User: What chemical problem does this site on the AlpA family phage regulatory protein from Pseudomonadaceae pose for a nanobody?

Reply: The site mixes greasy helical surface with charged side chains and loops with exposed backbone. A binder has to cover the nonpolar parts without leaving polar groups buried and unpaired. All structures and binding changes here come from prediction, not from laboratory measurement.

User: These are the sequences, each numbered sequentially rather than by an antibody scheme.

Target: MKQKKPANPPAPLLFTMAEVMELLKYKSRQAVYDLLRRDETFPRPRRTPTGYLVWLSAEVFAWVSALPVAEFTGADAIEAHALRELEAAR

Starting nanobody: QVQLAESGGGLVQAGGSLRLSCAASGRISSFDIMGWFRQAPGKERDFVAGITISKGYTYYADSVKGRFTITRDNYKNTLYLQMDSLKPEDTAVYYCKGQRIGDGGIVLYAVWGQGTLVTVSS

Predicted starting complex, target first:
């Protein structure tokens, strides 16, 4: 009985728009376009010969891994604290 | 809530190997992603390697690809970094990080370990 422990599955080399949305938990493609416009540090996509946008998956992962914890002020800070308490209690 | 503690750092000659461990005080499934970062003296903290906790997909900085291997053990709630073919430029404090991602790419919370020093002599 060899290789009983599962190996990590190979990561896709490229992310599609849908995969970027899944990782970042975005609900719309427009949110990704808005991110590209607002934040020069977010990885730039490439365009396939058929016109689809794709990202190098490692670049997107490295970017999200380096994001700071969200900071909020005023009423937003109260809501953000409540969300953290709910997640911590899970 | 969940806390992270690194171990396994030390002094090693160039070409050698080390294995770092990052023990969690609770379930690592509370994170969406975990990873290793490193900070050399006078430099910014840089991404080294990461893993998605649910699917186990791994990602590496170009500078370590092919030499370092990240793994996780969901039963032991431990993250590992196997570092082979070490070079003097790998000398740094290595930090383990776990983070929870909310809607819209918001980092709801993140946990850092205290770091473990790796020194690679020539």
């Amino acid at each position: 009985m060899k290789q009983k422990k599962p190996a990590n599955p190979p990561a896709p080399l490229l992310f599609t728009m849908a995969e970027v949305m899944e990782l970042l938990k975005y609900k719309s493609r427009q949110a990704v376009y808005d991110l590209l416009r607002r934040d020069e540090t977010f990885p730039r996509p490439r365009r396939t010969p058929t016109g689809y946008l794709v990202w190098l998956s490692a670049e997107v992962f490295a970017w999200v891994s380096a994001l700071p914890v969200a900071e909020f002020t005023g009423a937003d800070a109260i809501e953000a604290h409540a969300l953290r308490e709910l997640e911590a209690a899970r | 809530q969940v806390q992270l503690a690194e171990s396994g750092g030390g002094l090693v000659q160039a070409g050698g190997s080390l294995r770092l461990s990052c023990a969690a005080s609770g379930r690592i499934s509370s994170f969406d992603i975990m990873g290793w970062f490193r900070q050399a003296p006078g430099k910014e903290r840089d991404f080294v390697a990461g893993i998605t906790i649910s699917k186990g997909y791994t990602y590496y900085a170009d500078s370590v690809k092919g030499r370092f291997t990240i793994t996780r053990d969901n039963y032991k709630n431990t993250l590992y970094l196997q570092m082979d073919s070490l070079k003097p430029e790998d000398t740094a404090v290595y930090y383990c990080k776990g983070q929870r991602i909310g809607d819209g790419g918001i980092v709801l919370y993140a946990v850092w370990g205290q770091g473990t020093l790796v020194t690679v002599s020539s």

How do they meet?

Reply: Binder I33, F37 and F47 cover the target helix spanning F61 to A66. CDR2 reaches target A11, F15 and E22, while CDR3 runs past target L24, K25, L67 to A70, and E87. Each design is compared with the baseline, the best one so far.

User: What does I101L/L108E/Y109F do in CDR3?

Reply: It is computed to be unfavorable, so the baseline stays. Binder L101 keeps its backbone hydrogen bond to target K25, but E108 loses the one to target R84, and F109 leaves target E87. A new carboxylate near that glutamate may contribute.

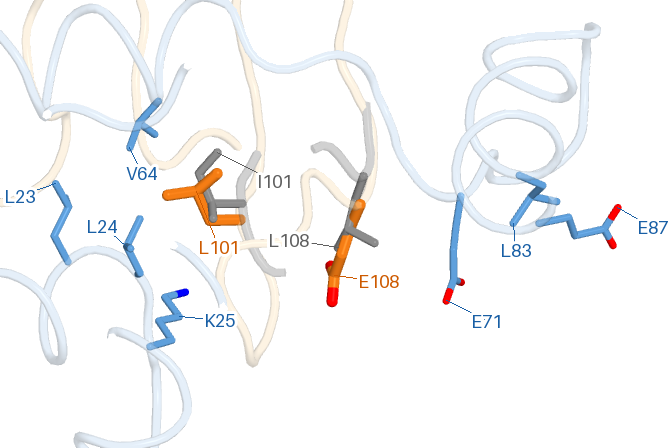
I101L and L108E near target K25, V64, L83 and E87, with old side chains gray, new ones orange and target residues blue. In every panel, a dashed line is a polar contact in that particular model; the text follows the consensus of the predictions, so the two can differ.

User: And Y57M in CDR2 with I101A/G104Y in CDR3?

Reply: That is computed to be strongly unfavorable, with no reliable pose. In the baseline, binder Y57 lies against target A11 and P12, I101 against target K25, and G104 pairs with the backbone of target L24 and K25. Any of the three mutations could be responsible.

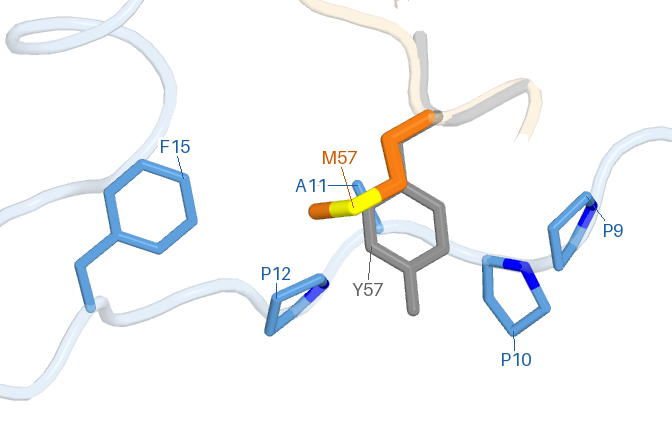
Y57M overlaid on the baseline pose, beside target P9 to P12 and F15.

User: What about Y59F in CDR2 with G102S in CDR3?

Reply: The pair is computed to be favorable and becomes the baseline. Binder F59 keeps the tyrosine's contacts with target A11, S57, A58 and F61, while binder Y57 takes over target F15. Shedding a hydroxyl may suit this largely nonpolar patch. Binder S102, like the glycine, only grazes the target, though its share is unknown.

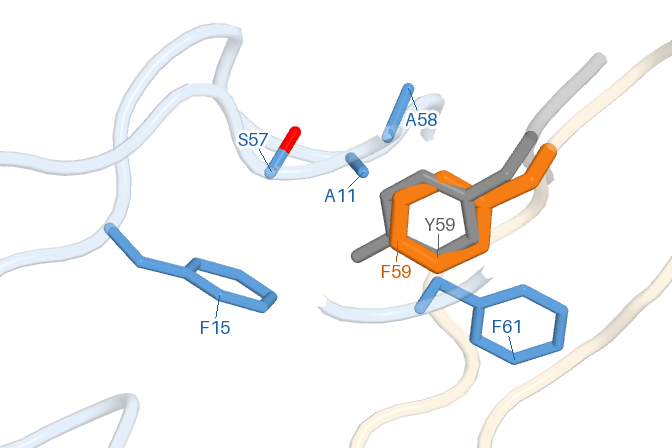
Y59F among target A11, F15, S57, A58 and F61.

User: How does T52W in CDR2 fare with I101L/D103Y in CDR3?

Reply: This design is computed to be strongly favorable, and all three mutations carry forward. Binder T52 reached only target F61, whereas W52 also covers target F15, E22 and L23. Binder L101 retains its backbone bond to target K25, and Y103 trades a salt bridge with target K27 for packing. The broad indole covering more hydrophobic surface is the likeliest explanation, though it is not isolated.

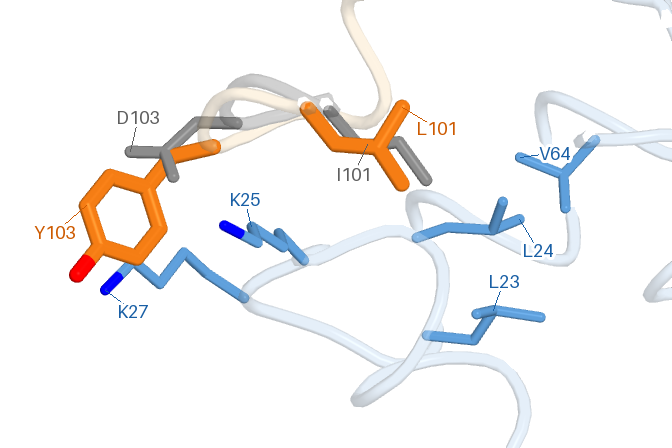
I101L and D103Y near target L24, K25, K27 and V64.

User: What happens with D32Y in CDR1 and V107Y/A110W in CDR3?

Reply: They are computed to be strongly unfavorable, and the pose shifts. Binder Y32 replaces a salt bridge to target K25 with packing and bonds to nearby backbone. Binder Y107 abandons target L67, P68, V69 and A70, and W110 takes over the first three. The added bulk may push CDR3 out of place.

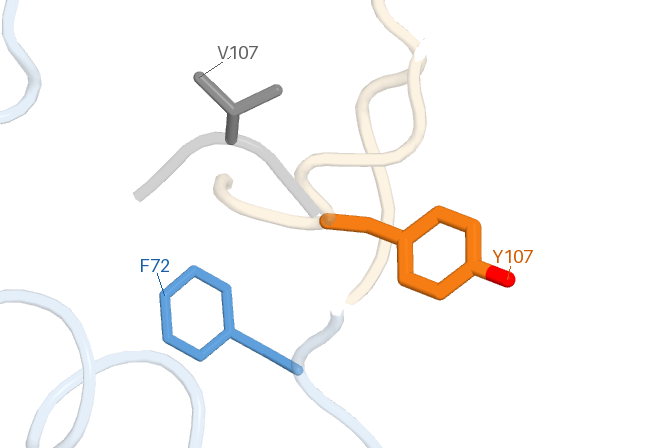
V107Y near target F72, with the old binder laid onto the new pose.

User: And G56P in CDR2 with R100K/G104L in CDR3?

Reply: The combination is computed to be strongly unfavorable, leaving no dependable pose. Both binder glycines made only glancing contact, and lysine keeps the charge that paired R100 with target E87. Contacts explain little here, though proline may distort the CDR2 turn.

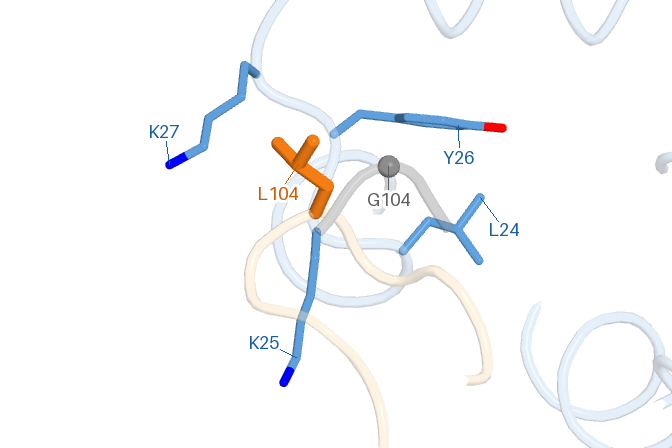
G104L overlaid on the baseline pose, beside target L24 to K27.

User: What about Y57N in CDR2 with V107A in CDR3?

Reply: These are computed to be strongly unfavorable, and the complex cannot be placed with confidence. Binder Y57 rested on target P9, A11 and P12, and V107 on target L67 to V69. Aromatic rings stack well on proline, and shrinking both side chains probably strips packing from two separate patches.

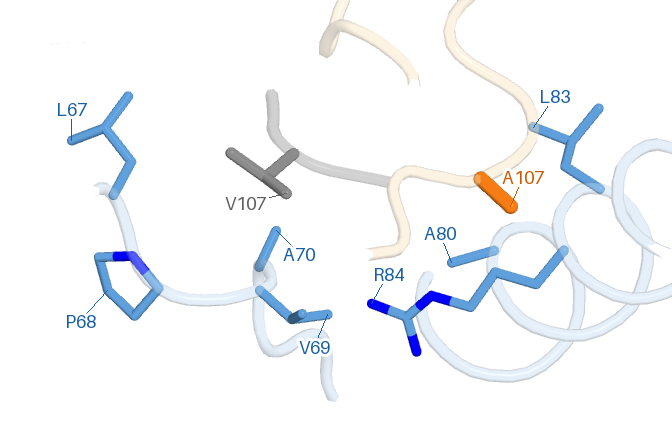
V107A overlaid on the baseline pose, near target L67 to A70 and L83.

User: How does I106F/L108V in CDR3 compare?

Reply: It is computed to be neutral, so the baseline stands. Binder F106 sits more fully on target A70 and F72. Binder V108 keeps target L83 and the backbone bond to target R84, but no longer packs against R84 or E87. The gain and loss may cancel.

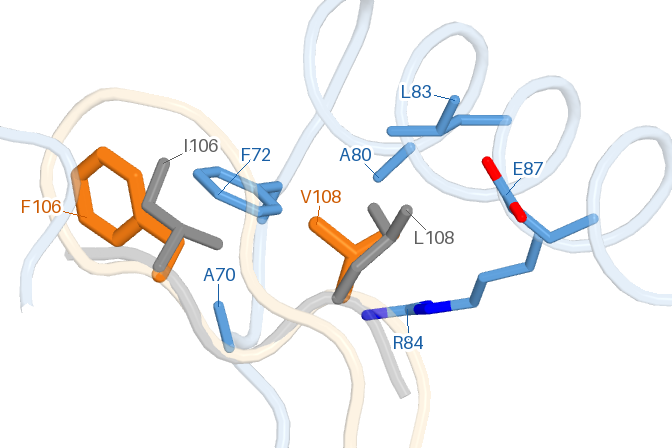
I106F and L108V near target A70, F72, L83, R84 and E87.

User: And L101T/G104D in the same loop?

Reply: The effect is computed to be negligible, and neither is kept. Binder T101 packs against target L24 instead of V64 and preserves the backbone bond to target K25. Binder D104 settles against target Y26. This stretch appears to accept some polar side chains.

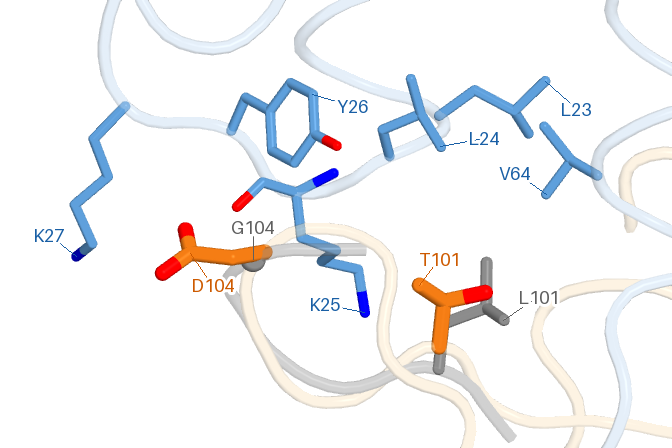
L101T and G104D near target L24, K25, Y26 and V64.

User: What does D32N in CDR1 do together with W52S in CDR2?

Reply: The pair is computed to be strongly unfavorable, with no trustworthy pose. Asparagine lacks the charge that paired binder D32 with target K25, and serine is too small to span target F15, E22, L23 and F61 as W52 did. Both losses may matter.

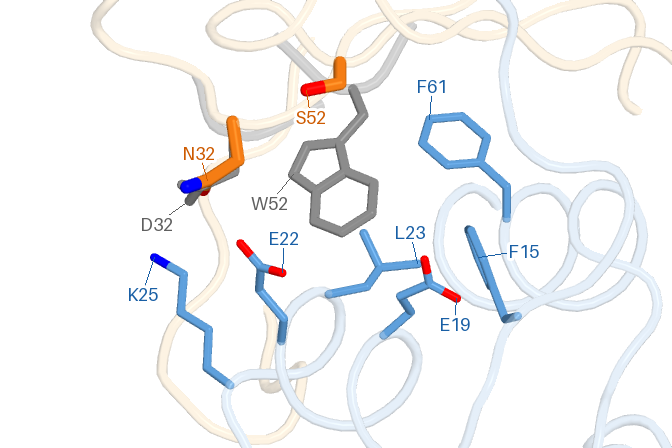
W52S and D32N overlaid on the baseline pose, near target F15, L23, K25 and F61.

User: What about I51V in CDR2 with R100M in CDR3?

Reply: That is computed to be neutral and is not adopted. Binder position 51 is peripheral with either side chain. Binder M100 packs against target E87, giving up arginine's salt bridge but also its repulsion from target R90. The salt bridge therefore looks dispensable.

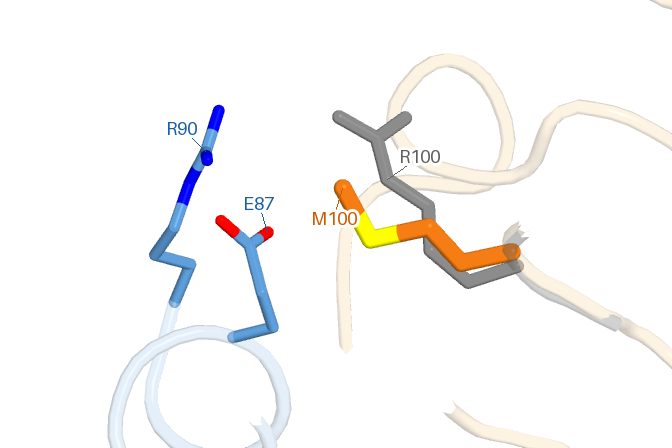
R100M beside target E87 and R90.

User: And S102T/Y103Q/G104Y in CDR3?

Reply: This is computed to make little difference, so the baseline remains. Binder T102 stays marginal, Q103 leaves target K27, and Y104 packs against target Y26 and A31 while pairing with the backbone of target L24 and K25. Since a ring fits here, bulk at 104 alone is unlikely to explain the earlier lost poses.

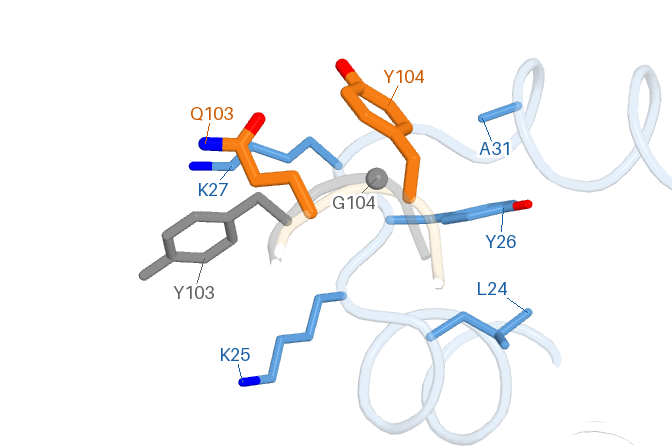
G104Y and Y103Q near target L24 to K27 and A31.

User: How does D32E in CDR1 fare with F59L in CDR2?

Reply: It is computed to be unfavorable. Binder E32 keeps the salt bridge to target K25, while L59 loses target A58. Binder T58 gains backbone bonds to target P9 and A11, which do not compensate. Leucine may fill the patch less well than a ring, or the longer acid may fit worse.

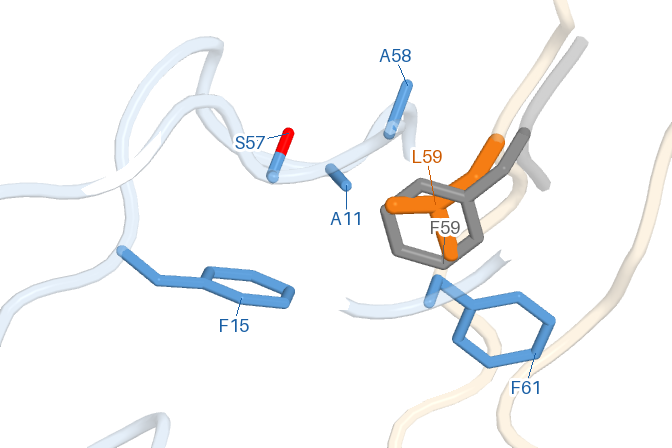
F59L among target A11, F15, S57, A58 and F61.

User: What about F59Y in CDR2 with V107L/Y109F in CDR3?

Reply: Together they are computed to be strongly unfavorable. Binder Y59 touches the same residues as phenylalanine but brings back the hydroxyl. Binder L107 keeps target L67 to V69 yet loses its backbone bond with target A70, and F109 lets go of target E87 and A88. Both designs containing Y109F fall behind, though it never appears alone.

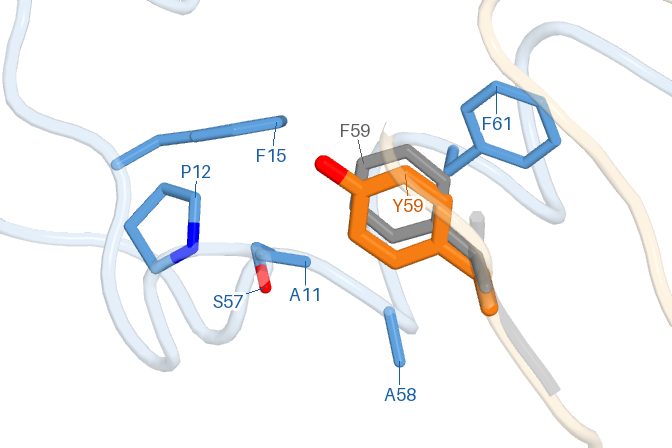
F59Y near target A11, F15, A58 and F61.

User: And T58I in CDR2 with Q99L in CDR3?

Reply: This pair is computed to be favorable and becomes the baseline. Binder L99 loses glutamine's hydrogen bond to the backbone of target V64 but stays against target S65. Binder I58 loosens its contact with target N8, while G56 gains a backbone bond to N8 and I33 reaches target L23. Leucine may suit the nonpolar surroundings, but the contacts give no clear explanation.

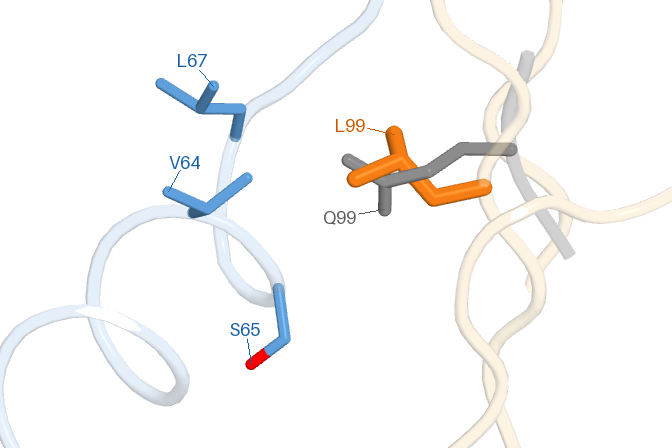
Q99L beside target V64, S65 and L67.

User: What does W52A/Y57F do in CDR2?

Reply: It is computed to be strongly unfavorable. Binder F57 preserves the tyrosine's packing along target P9 to P12. Binder A52, however, loses target F15, E22 and L23 and hardly reaches F61, which points to the missing indole as the main cause.

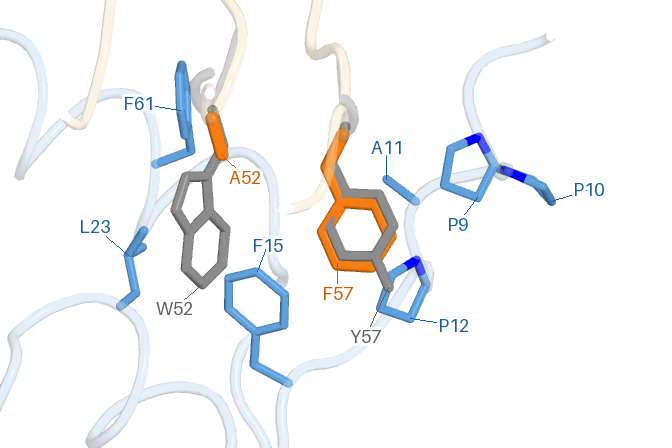
Y57F and W52A near target P9 to P12, F15, L23 and F61.

User: And W52K in CDR2 with L101S in CDR3?

Reply: The design is computed to be strongly unfavorable, and no convincing pose emerges. Lysine could in principle pair with target E22, but it would put a charge where binder W52 covered target F15, L23 and F61. Serine also shortens the side chain that binder L101 laid against target K25.

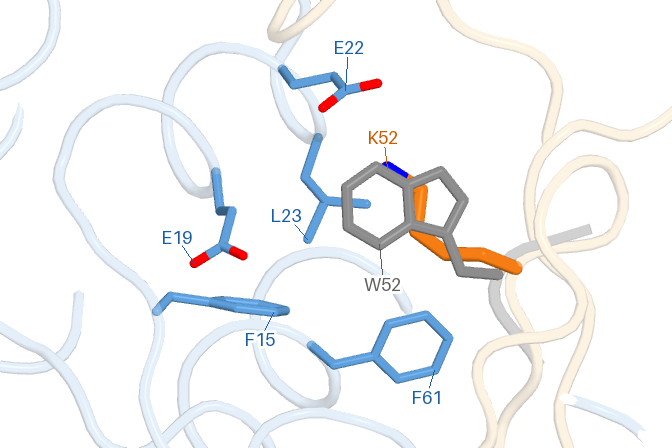
W52K overlaid on the baseline pose, near target F15, E22, L23 and F61.

User: What about W52T/K55F in CDR2 with G105A in CDR3?

Reply: These are computed to be strongly unfavorable. Binder T52 touches only target F61, and F55 exchanges a salt bridge with target E22 for packing. Binder A105 keeps its backbone bond with target L24 and adds contacts with target L24, Y26 and W63, apparently too little to offset those losses.

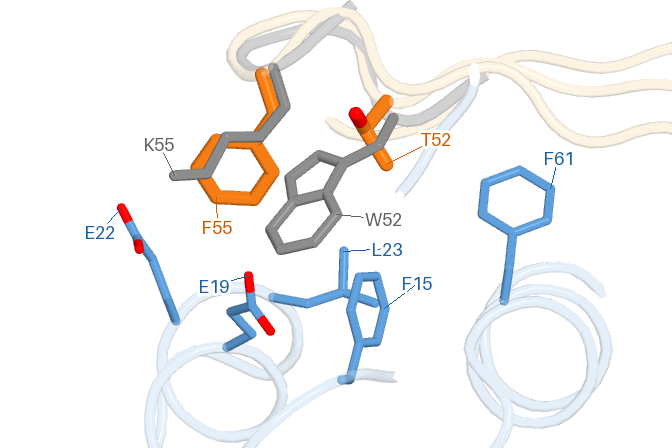
W52T and K55F near target F15, E22, L23 and F61.

User: Which design is best overall?

Reply: The one carrying T52W/T58I/Y59F/Q99L/I101L/G102S/D103Y. It is computed to be strongly favorable relative to the start, with a confidently predicted interface.

Final nanobody: QVQLAESGGGLVQAGGSLRLSCAASGRISSFDIMGWFRQAPGKERDFVAGIWISKGYIFYADSVKGRFTITRDNYKNTLYLQMDSLKPEDTAVYYCKGLRLSYGGIVLYAVWGQGTLVTVSS

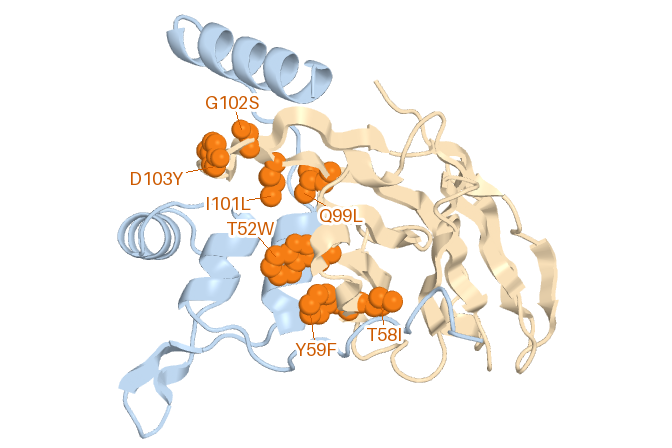
The whole final complex, with the target pale blue, the binder pale orange and side chains that differ from the start as orange spheres.

User: What does this target want from a binder?

Reply: The predictions chiefly favor broad hydrophobic cover around target F15, L23 and F61. Binder W52 has the best support: it arrives with the largest gain, and every design replacing it falls far behind, although always alongside other mutations. Phenylalanine is preferred at binder 59 and an aromatic ring at 57, against the target's prolines. Binder I33, F37 and F47 cover the central helix but are never varied.

In CDR3, the predictions favor a compact valine at 107 against target L67 to V69, and are compatible with leucine at 99 and a nonpolar residue at 108. Tyrosine is the safer choice at 109. Positions 100 to 104 accept varied side chains, with backbone bonds to target L24 and K25 recurring. At the rim, the best design retains salt bridges from binder D32 to target K25 and from binder K55 to target E22.

They argue against small or charged residues at binder 52, losing the ring at 57, and crowding 107 and 110 together. Proline at 56 and an acid at 108 are also suspect, though neither is examined alone.